The surface covered by the binder was an exposed face of β-sheet on the bacterial endoribonuclease YbeY, together with a helix along one side. It offered a mixture of hydrophobic side chains, small hydroxyl-bearing residues and carboxylates. The binder, a helical miniprotein of 92 residues, lay against it with its second and third helices and the loop between them.

Target sequence: MTEGGTVSEVSPYEITVSGRLGALQHADVRAAVARVFDGEGRAVVLSVTFVGRDTMRCLNATHKDHDWPTDVLAFALTDPCGRTAGDVYVCPWIAAREARQRGLPLREELLRLVIHGALHALGYDHPDDAGRTRSPMWRRQERYVGMLA

Starting binder sequence: MSYDLDDIDEVDFEGDPEDREEFRELLNGLKGLIKYLAESGYDKQLEQLLKRIILIAKSSKVIRKFLDFLLKKGVISEKTYDNLIKEVKKKE

Computed backbone of the complex, before any changes:
Amino acid sequence: MTEGGTVSEVSPYEITVSGRLGALQHADVRAAVARVFDGEGRAVVLSVTFVGRDTMRCLNATHKDHDWPTDVLAFALTDPCGRTAGDVYVCPWIAAREARQRGLPLREELLRLVIHGALHALGYDHPDDAGRTRSPMWRRQERYVGMLA
Amino acid sequence: MSYDLDDIDEVDFEGDPEDREEFRELLNGLKGLIKYLAESGYDKQLEQLLKRIILIAKSSKVIRKFLDFLLKKGVISEKTYDNLIKEVKKKE
Repeated sequence: MTEGGTVSEVSPYEITVSGRLGALQHADVRAAVARVFDGEGRAVVLSVTFVGRDTMRCLNATHKDHDWPTDVLAFALTDPCGRTAGDVYVCPWIAAREARQRGLPLREELLRLVIHGALHALGYDHPDDAGRTRSPMWRRQERYVGMLA
Repeated sequence: MSYDLDDIDEVDFEGDPEDREEFRELLNGLKGLIKYLAESGYDKQLEQLLKRIILIAKSSKVIRKFLDFLLKKGVISEKTYDNLIKEVKKKE
């Protein structure tokens, strides 16, 4: 039987999660990333770390990208052969504030940020302006959010 | 070069029990990436990742034990270790 053939079993050691969050279990994060990897036909080593507001501020300052939301930071490492690894940081506190202000479910917003980081780790990018929501990356992101939210 | 980092869970970190537990959870989430970067020869990227871990960690005691472990396993060079220890001292 294929019961044990879940996406996580195909590449489970490559998706790791740490840090505390209240609205989402680490397993939910791993499942969301695995769904993205399956849908894209590709898996990379990815770490997702949930951090507090002060830690995110420090990380963002070293990144120096003022156009990025402070609720998520993603570092993609692509070798010449096209393989990538990813290092994603999410701030649940900022995500919760944004979700409340927009009237969105917190779980959905956290999953959106995780999916966003996973797509960046796979090498997708987007413009930093209004064209972001028209980008191929945004469309892929929202498709996965719709599957999981 | 292939690194086995599974014995990191057996490292006797020093310091407050809550800091040790929090740090172990962080490392369990990052050891796969650390191994990948080290085995792939991405030493610069590995150093940058380790600097981020230093920023995240709450206690210099747990970080120092972790860096000692990486040095002994050959995951990082002595020069890289010295650079990272300077970063730890900035936090203190």

All structures and effects described here were computed, with a prediction rather than an assay deciding each outcome. Every trial made a change in the best binder so far, called the parent, and was judged against it.

The first trial, L37V, shortened a leucine in the binder's second helix that rested against target L77. The change was predicted to make binding weaker, and the variant could not be placed on the target with confidence. Valine is a carbon shorter and less suited to a helix, so it may have failed to reach L77 or to support the fold.

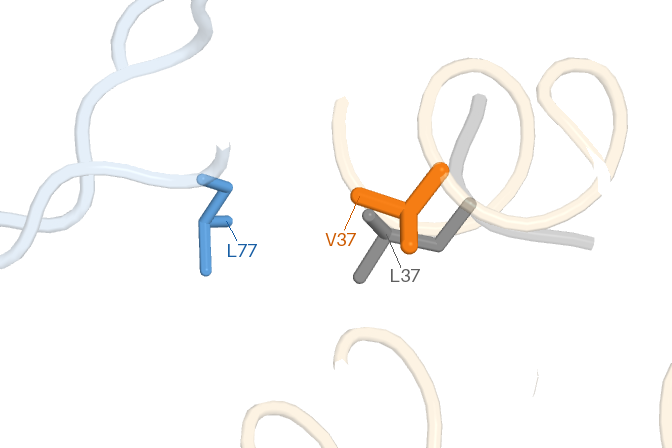
Binder change L37V near target L77, with the old side chain gray, the new one orange and target residues blue. Throughout, dashed lines are the polar contacts of just the one model drawn; the text follows the consensus of the predictions, so the two can differ.

R52T replaced an arginine in the third helix that lay against target L59, F75 and Y89, formed a salt bridge with D87 and hydrogen-bonded to Y89. The variant's computed affinity was lower than the parent's, and no reliable binding arrangement emerged. Arginine combines a long hydrocarbon stem with a charged tip, and threonine could probably substitute for neither.

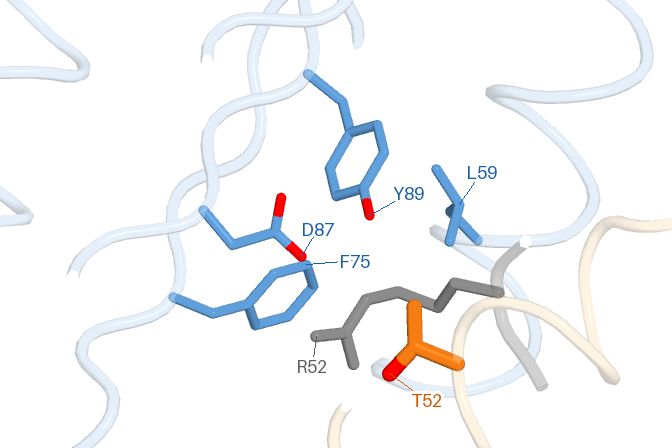
R52T with target L59, F75, D87 and Y89.

Y36Q exchanged a second-helix tyrosine that covered target V45 and A85. In this variant, predicted recognition of the target was much poorer, and its position on the sheet was uncertain. A flexible amide was presumably an inadequate cover for these small hydrophobic side chains.

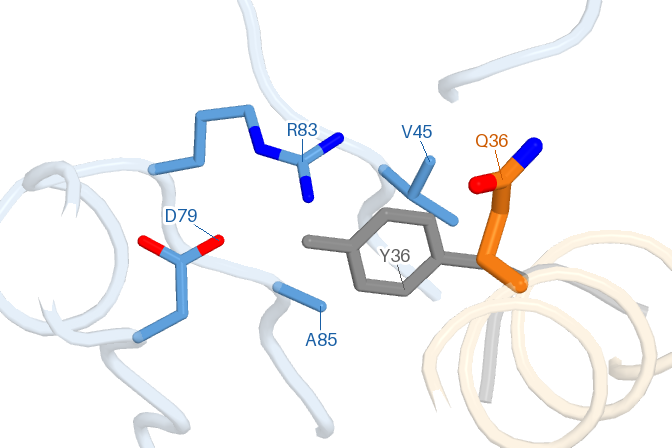
Y36Q laid onto the earlier design's pose, with target V45, D79, R83 and A85.

D43Y altered a third-helix aspartate that had no lasting contact with the target. The modelled interaction benefited greatly, and the variant became the parent. The tyrosine had no steady partner either, but binder L33 now met target L77, binder L49 met target D87, and binder Q45 hydrogen-bonded to the backbone of target T78. The effect appeared indirect, perhaps arising from an adjustment of the helix or the removal of a negative charge.

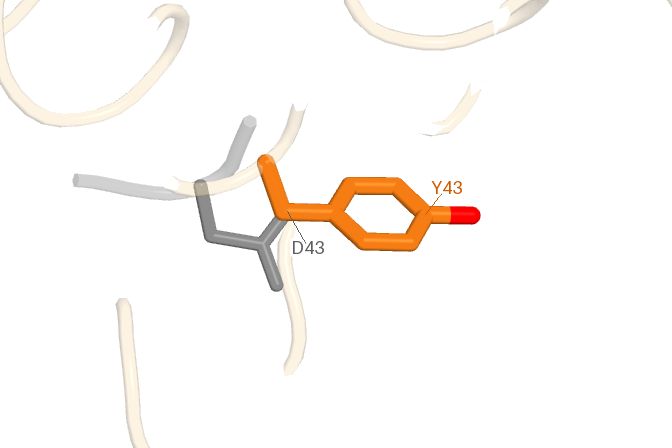
D43Y, with no target residue close enough to be drawn.

G32S added a small side chain where a glycine in the second helix only grazed target E14. Introduced into the binder, it left the predicted affinity about the same, and the glycine was retained. Serine settled against E14, while binder L55 and I56 gained contact with target L59 and Y89, respectively. There seemed to be room for a small group here, but no clear reward.

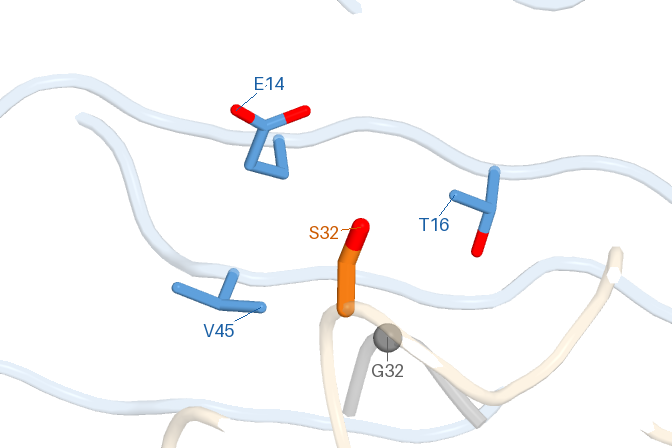
G32S with target E14, T16 and V45.

Q45L replaced the third-helix glutamine that leaned on target L77 and hydrogen-bonded to the T78 backbone. This made predicted binding far weaker, with no dependable placement of the binder. Leucine might suit a hydrophobic neighbor such as L77, but it cannot bond to a peptide group, which suggested that the amide mattered.

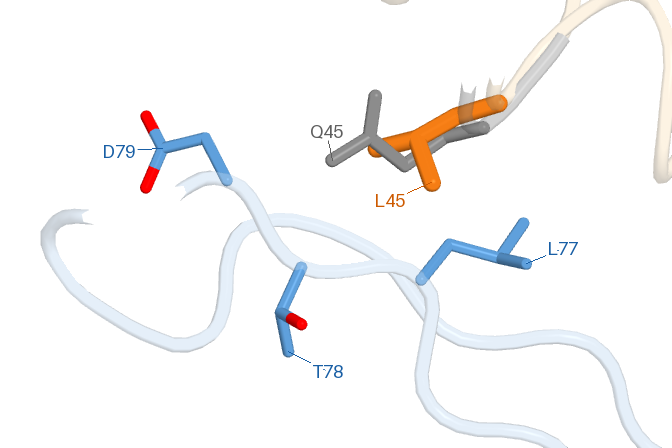
Q45L with target L77, T78 and D79.

R52L returned to the arginine, which in this parent touched target F75 and paired with D87. The variant's computed affinity was much lower, and its orientation was unresolved. Leucine preserved hydrophobic character, but like threonine it probably left the target's carboxylate without a partner.

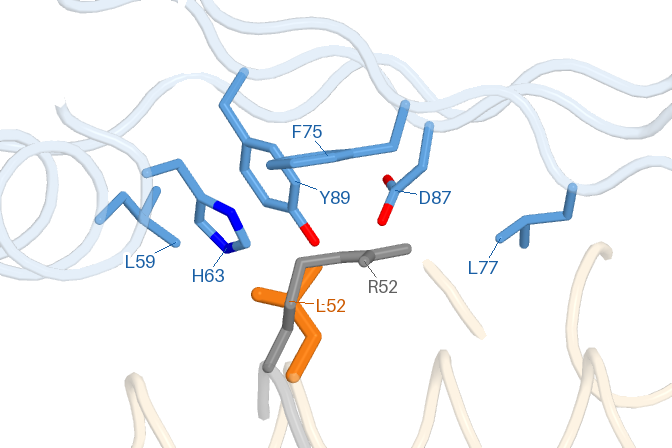
R52L with target L59, H63, F75, L77, D87 and Y89.

Y42D changed the tyrosine in the binder's connecting loop, which lay against target D79 and hydrogen-bonded to it. Modelled recognition was far poorer. The aspartate merely brushed target T78 and D79, and new contacts from the binder's third helix to target L59 and Y89 did not compensate. A likely reason was that a hydrogen-bond donor had given way to a short side chain with the same charge as D79.

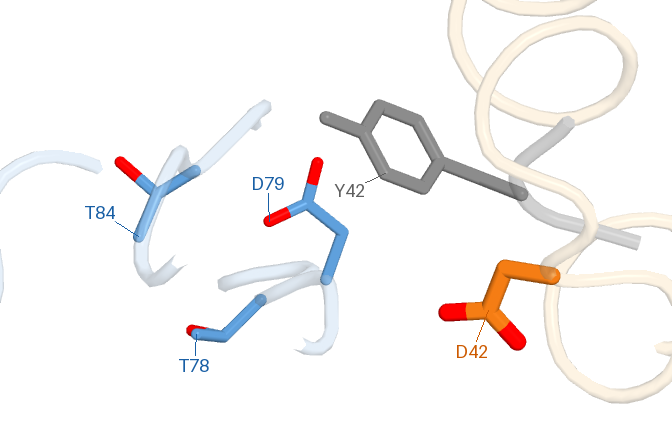
Y42D with target T78, D79 and T84.

L55Q acted on a third-helix leucine that touched T62 in the target's flanking helix. The predicted interaction suffered severely, and no trustworthy complex was obtained. Glutamine is similar in size but polar, so this edge of the site seemed to call for a hydrophobic side chain.

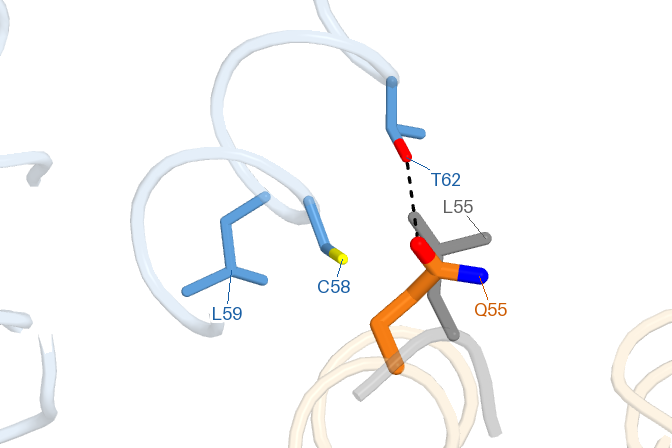
L55Q with target C58, L59 and T62.

Y36I put an aliphatic residue in place of the tyrosine over target V45 and A85. The expected affinity was badly compromised, and the binder's location was left in doubt. With both glutamine and isoleucine faring poorly, hydrophobicity alone apparently could not replace the shape and reach of tyrosine.

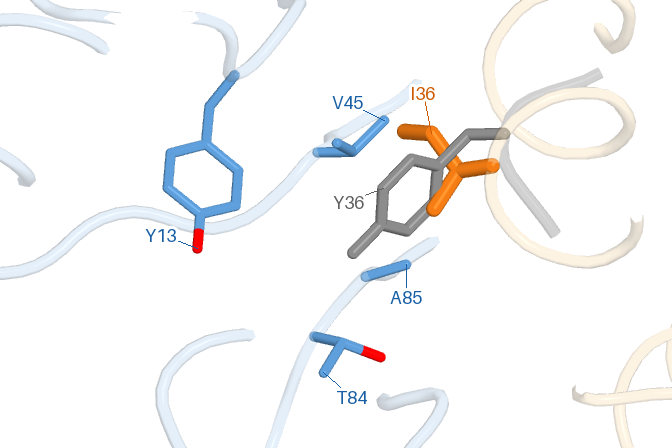
Y36I laid onto the earlier design's pose, with target Y13, V45, T84 and A85.

R52M substituted a long, unbranched side chain for the arginine that met target F75 and D87. It was predicted to make binding much weaker, again without a well-defined complex. Methionine imitates the stem of arginine but lacks its tip, so the three substitutions together pointed to the charged guanidinium group as the essential feature.

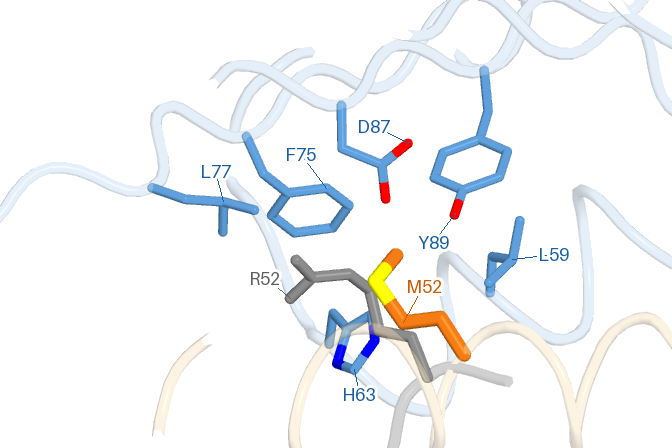
R52M with target L59, H63, F75, L77, D87 and Y89.

G32M placed a larger residue at the glycine skimming target E14. Compared with the parent's, the computed affinity was far lower. Methionine pressed on target E14 and T16, and binder Y42 reached target L77, but binder L33 lost L77 and binder Q45 lost its bond to the target backbone. Since serine had been tolerated, the extra bulk probably disturbed the seating of the helix.

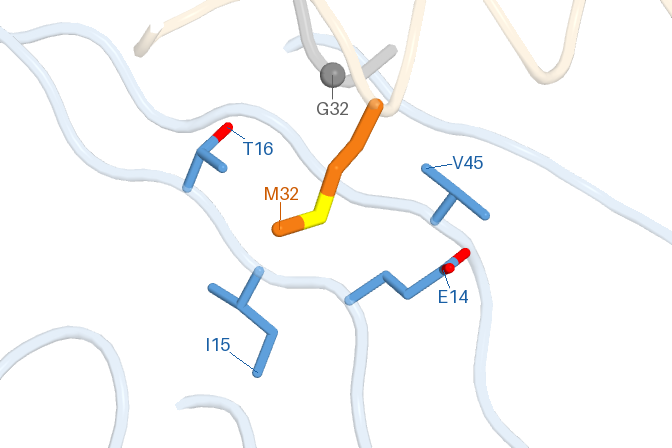
G32M with target E14, I15, T16 and V45.

Y36F removed only the hydroxyl from the tyrosine covering target V45 and A85. Predicted recognition was much poorer, and the variant had no convincing placement. The parent's hydrophobic contacts did not explain this, because the ring remained. The hydroxyl, absent from all three replacements, may have served a polar partner nearby.

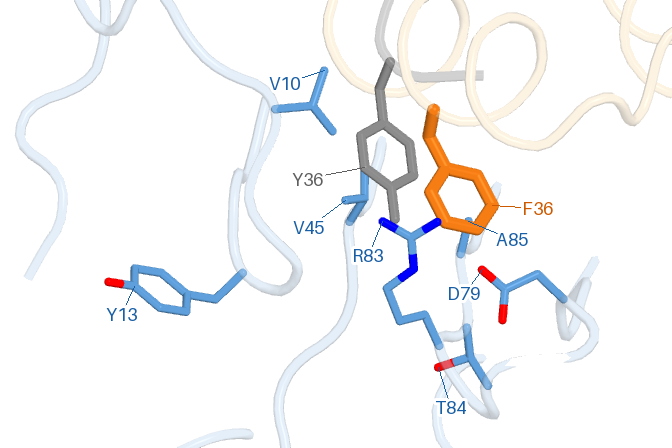
Y36F with target V10, Y13, V45, D79, R83, T84 and A85.

L33R introduced a charge at a second-helix leucine that sat against target V45, L77 and D87. The modelled interaction suffered heavily. The arginine touched target A85 and formed a salt bridge with D87, but the binder shifted. Although binder E22 paired with target R20 and binder R52 engaged target Y89, binder Y36 left target V45 and A85, and the backbone bond made by binder Q45 disappeared. The new ion pairs apparently did not repay the disrupted packing.

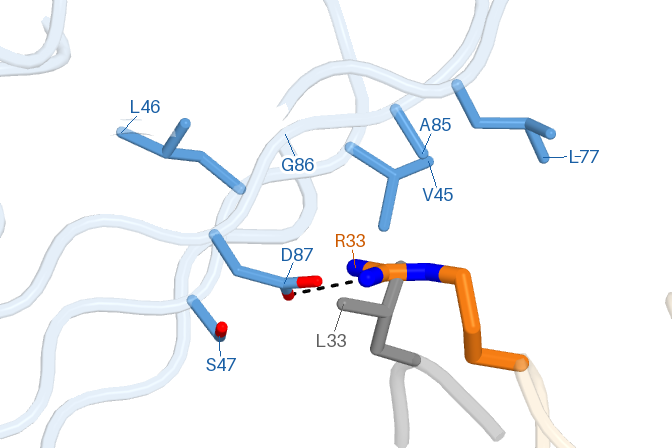
L33R with target V45, L46, S47, L77, A85, G86 and D87.

L30Q changed a second-helix leucine that was only in glancing contact with target S47, T49, D87 and Y89. The predicted affinity was improved, and this variant became the parent, with D43Y retained. Glutamine hydrogen-bonded to target S47 and T49, and binder R52 and I56 closed on target Y89. Several contacts lapsed, including binder L33 with target L77, binder I56 with target L59, and the backbone bond of binder Q45, which was therefore not indispensable. Matching an amide to the sheet's hydroxyls probably outweighed these losses.

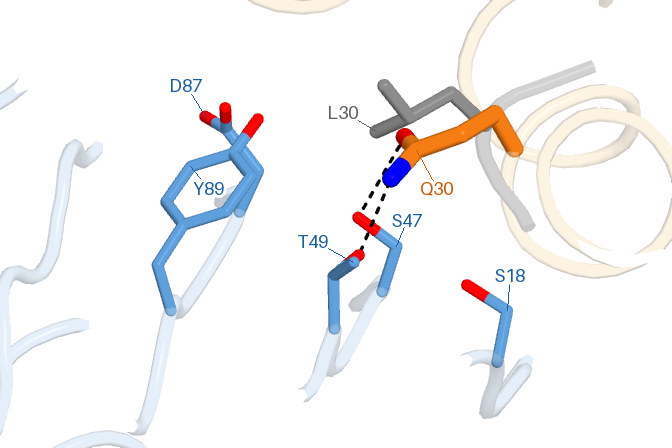
L30Q with target S18, S47, T49, D87 and Y89.

L33F enlarged the leucine that now rested on target V45 and D87. The change made computed binding far weaker. The ring lay over target A85, G86 and D87 and no longer on V45. Binder R52 gained a hydrogen bond to target Y89, but binder L49 lost target D87. As with arginine, the side chain seemed too large to fit without displacing its neighbors.

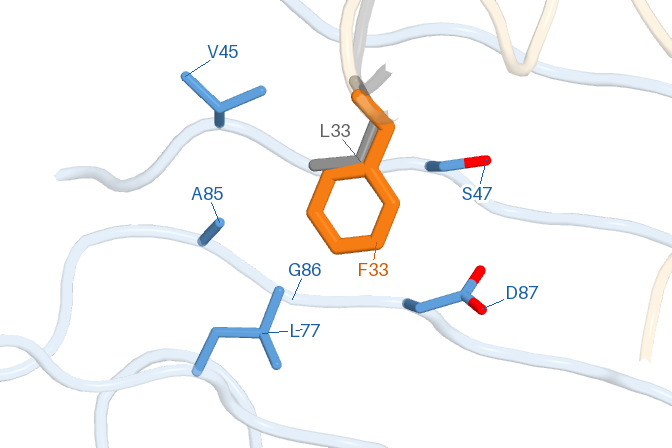
L33F with target V45, S47, L77, A85, G86 and D87.

I63L altered an isoleucine in the binder's fourth helix that made no sustained contact with the target. The variant's predicted affinity was higher, and the change was kept. Leucine also stayed clear of the target, although binder I56 regained target L59. The contacts explained little, but better packing within the binder may have steadied its third helix.

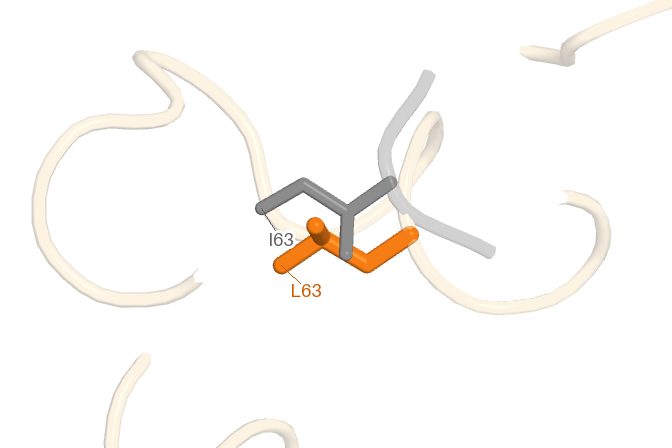
I63L, with no target residue close enough to be drawn.

The best design overall was L30Q/D43Y/I63L. It had a confidently modelled interface and was predicted to bind far better than the starting binder.

Final binder sequence: MSYDLDDIDEVDFEGDPEDREEFRELLNGQKGLIKYLAESGYYKQLEQLLKRIILIAKSSKVLRKFLDFLLKKGVISEKTYDNLIKEVKKKE

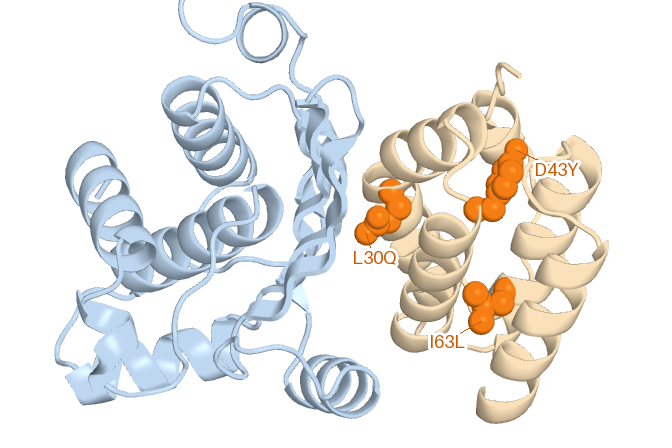
The final complex, with the target pale blue, the binder pale orange and side chains that differ from the start as orange spheres.

The predictions favored a binder that matched the hydrophobic and polar parts of this surface closely. At the center, binder R52 spanned target L59, F75 and Y89 and paired with D87, while a leucine at binder position 33 fitted over target V45, A85, G86 and D87. Tyrosines were preferred at binder positions 36 and 42 near target D79. In the final model the former hydrogen-bonded to that carboxylate, a possible explanation for the result with phenylalanine. Glutamine suited binder position 30, facing target S47 and T49, and position 45, beside target L77. Hydrophobic binder residues L55 and I56 covered the target's flanking helix, and leucine was preferred to valine at binder position 37.

The models also favored Y43 and L63, binder residues that seemed to act without touching the target. They argued against anything much larger than serine at binder position 32, bulky residues at 33, an acid at 42, a polar residue at 55, and loss of the hydroxyl at 36, the amide at 45 or the positive charge at 52.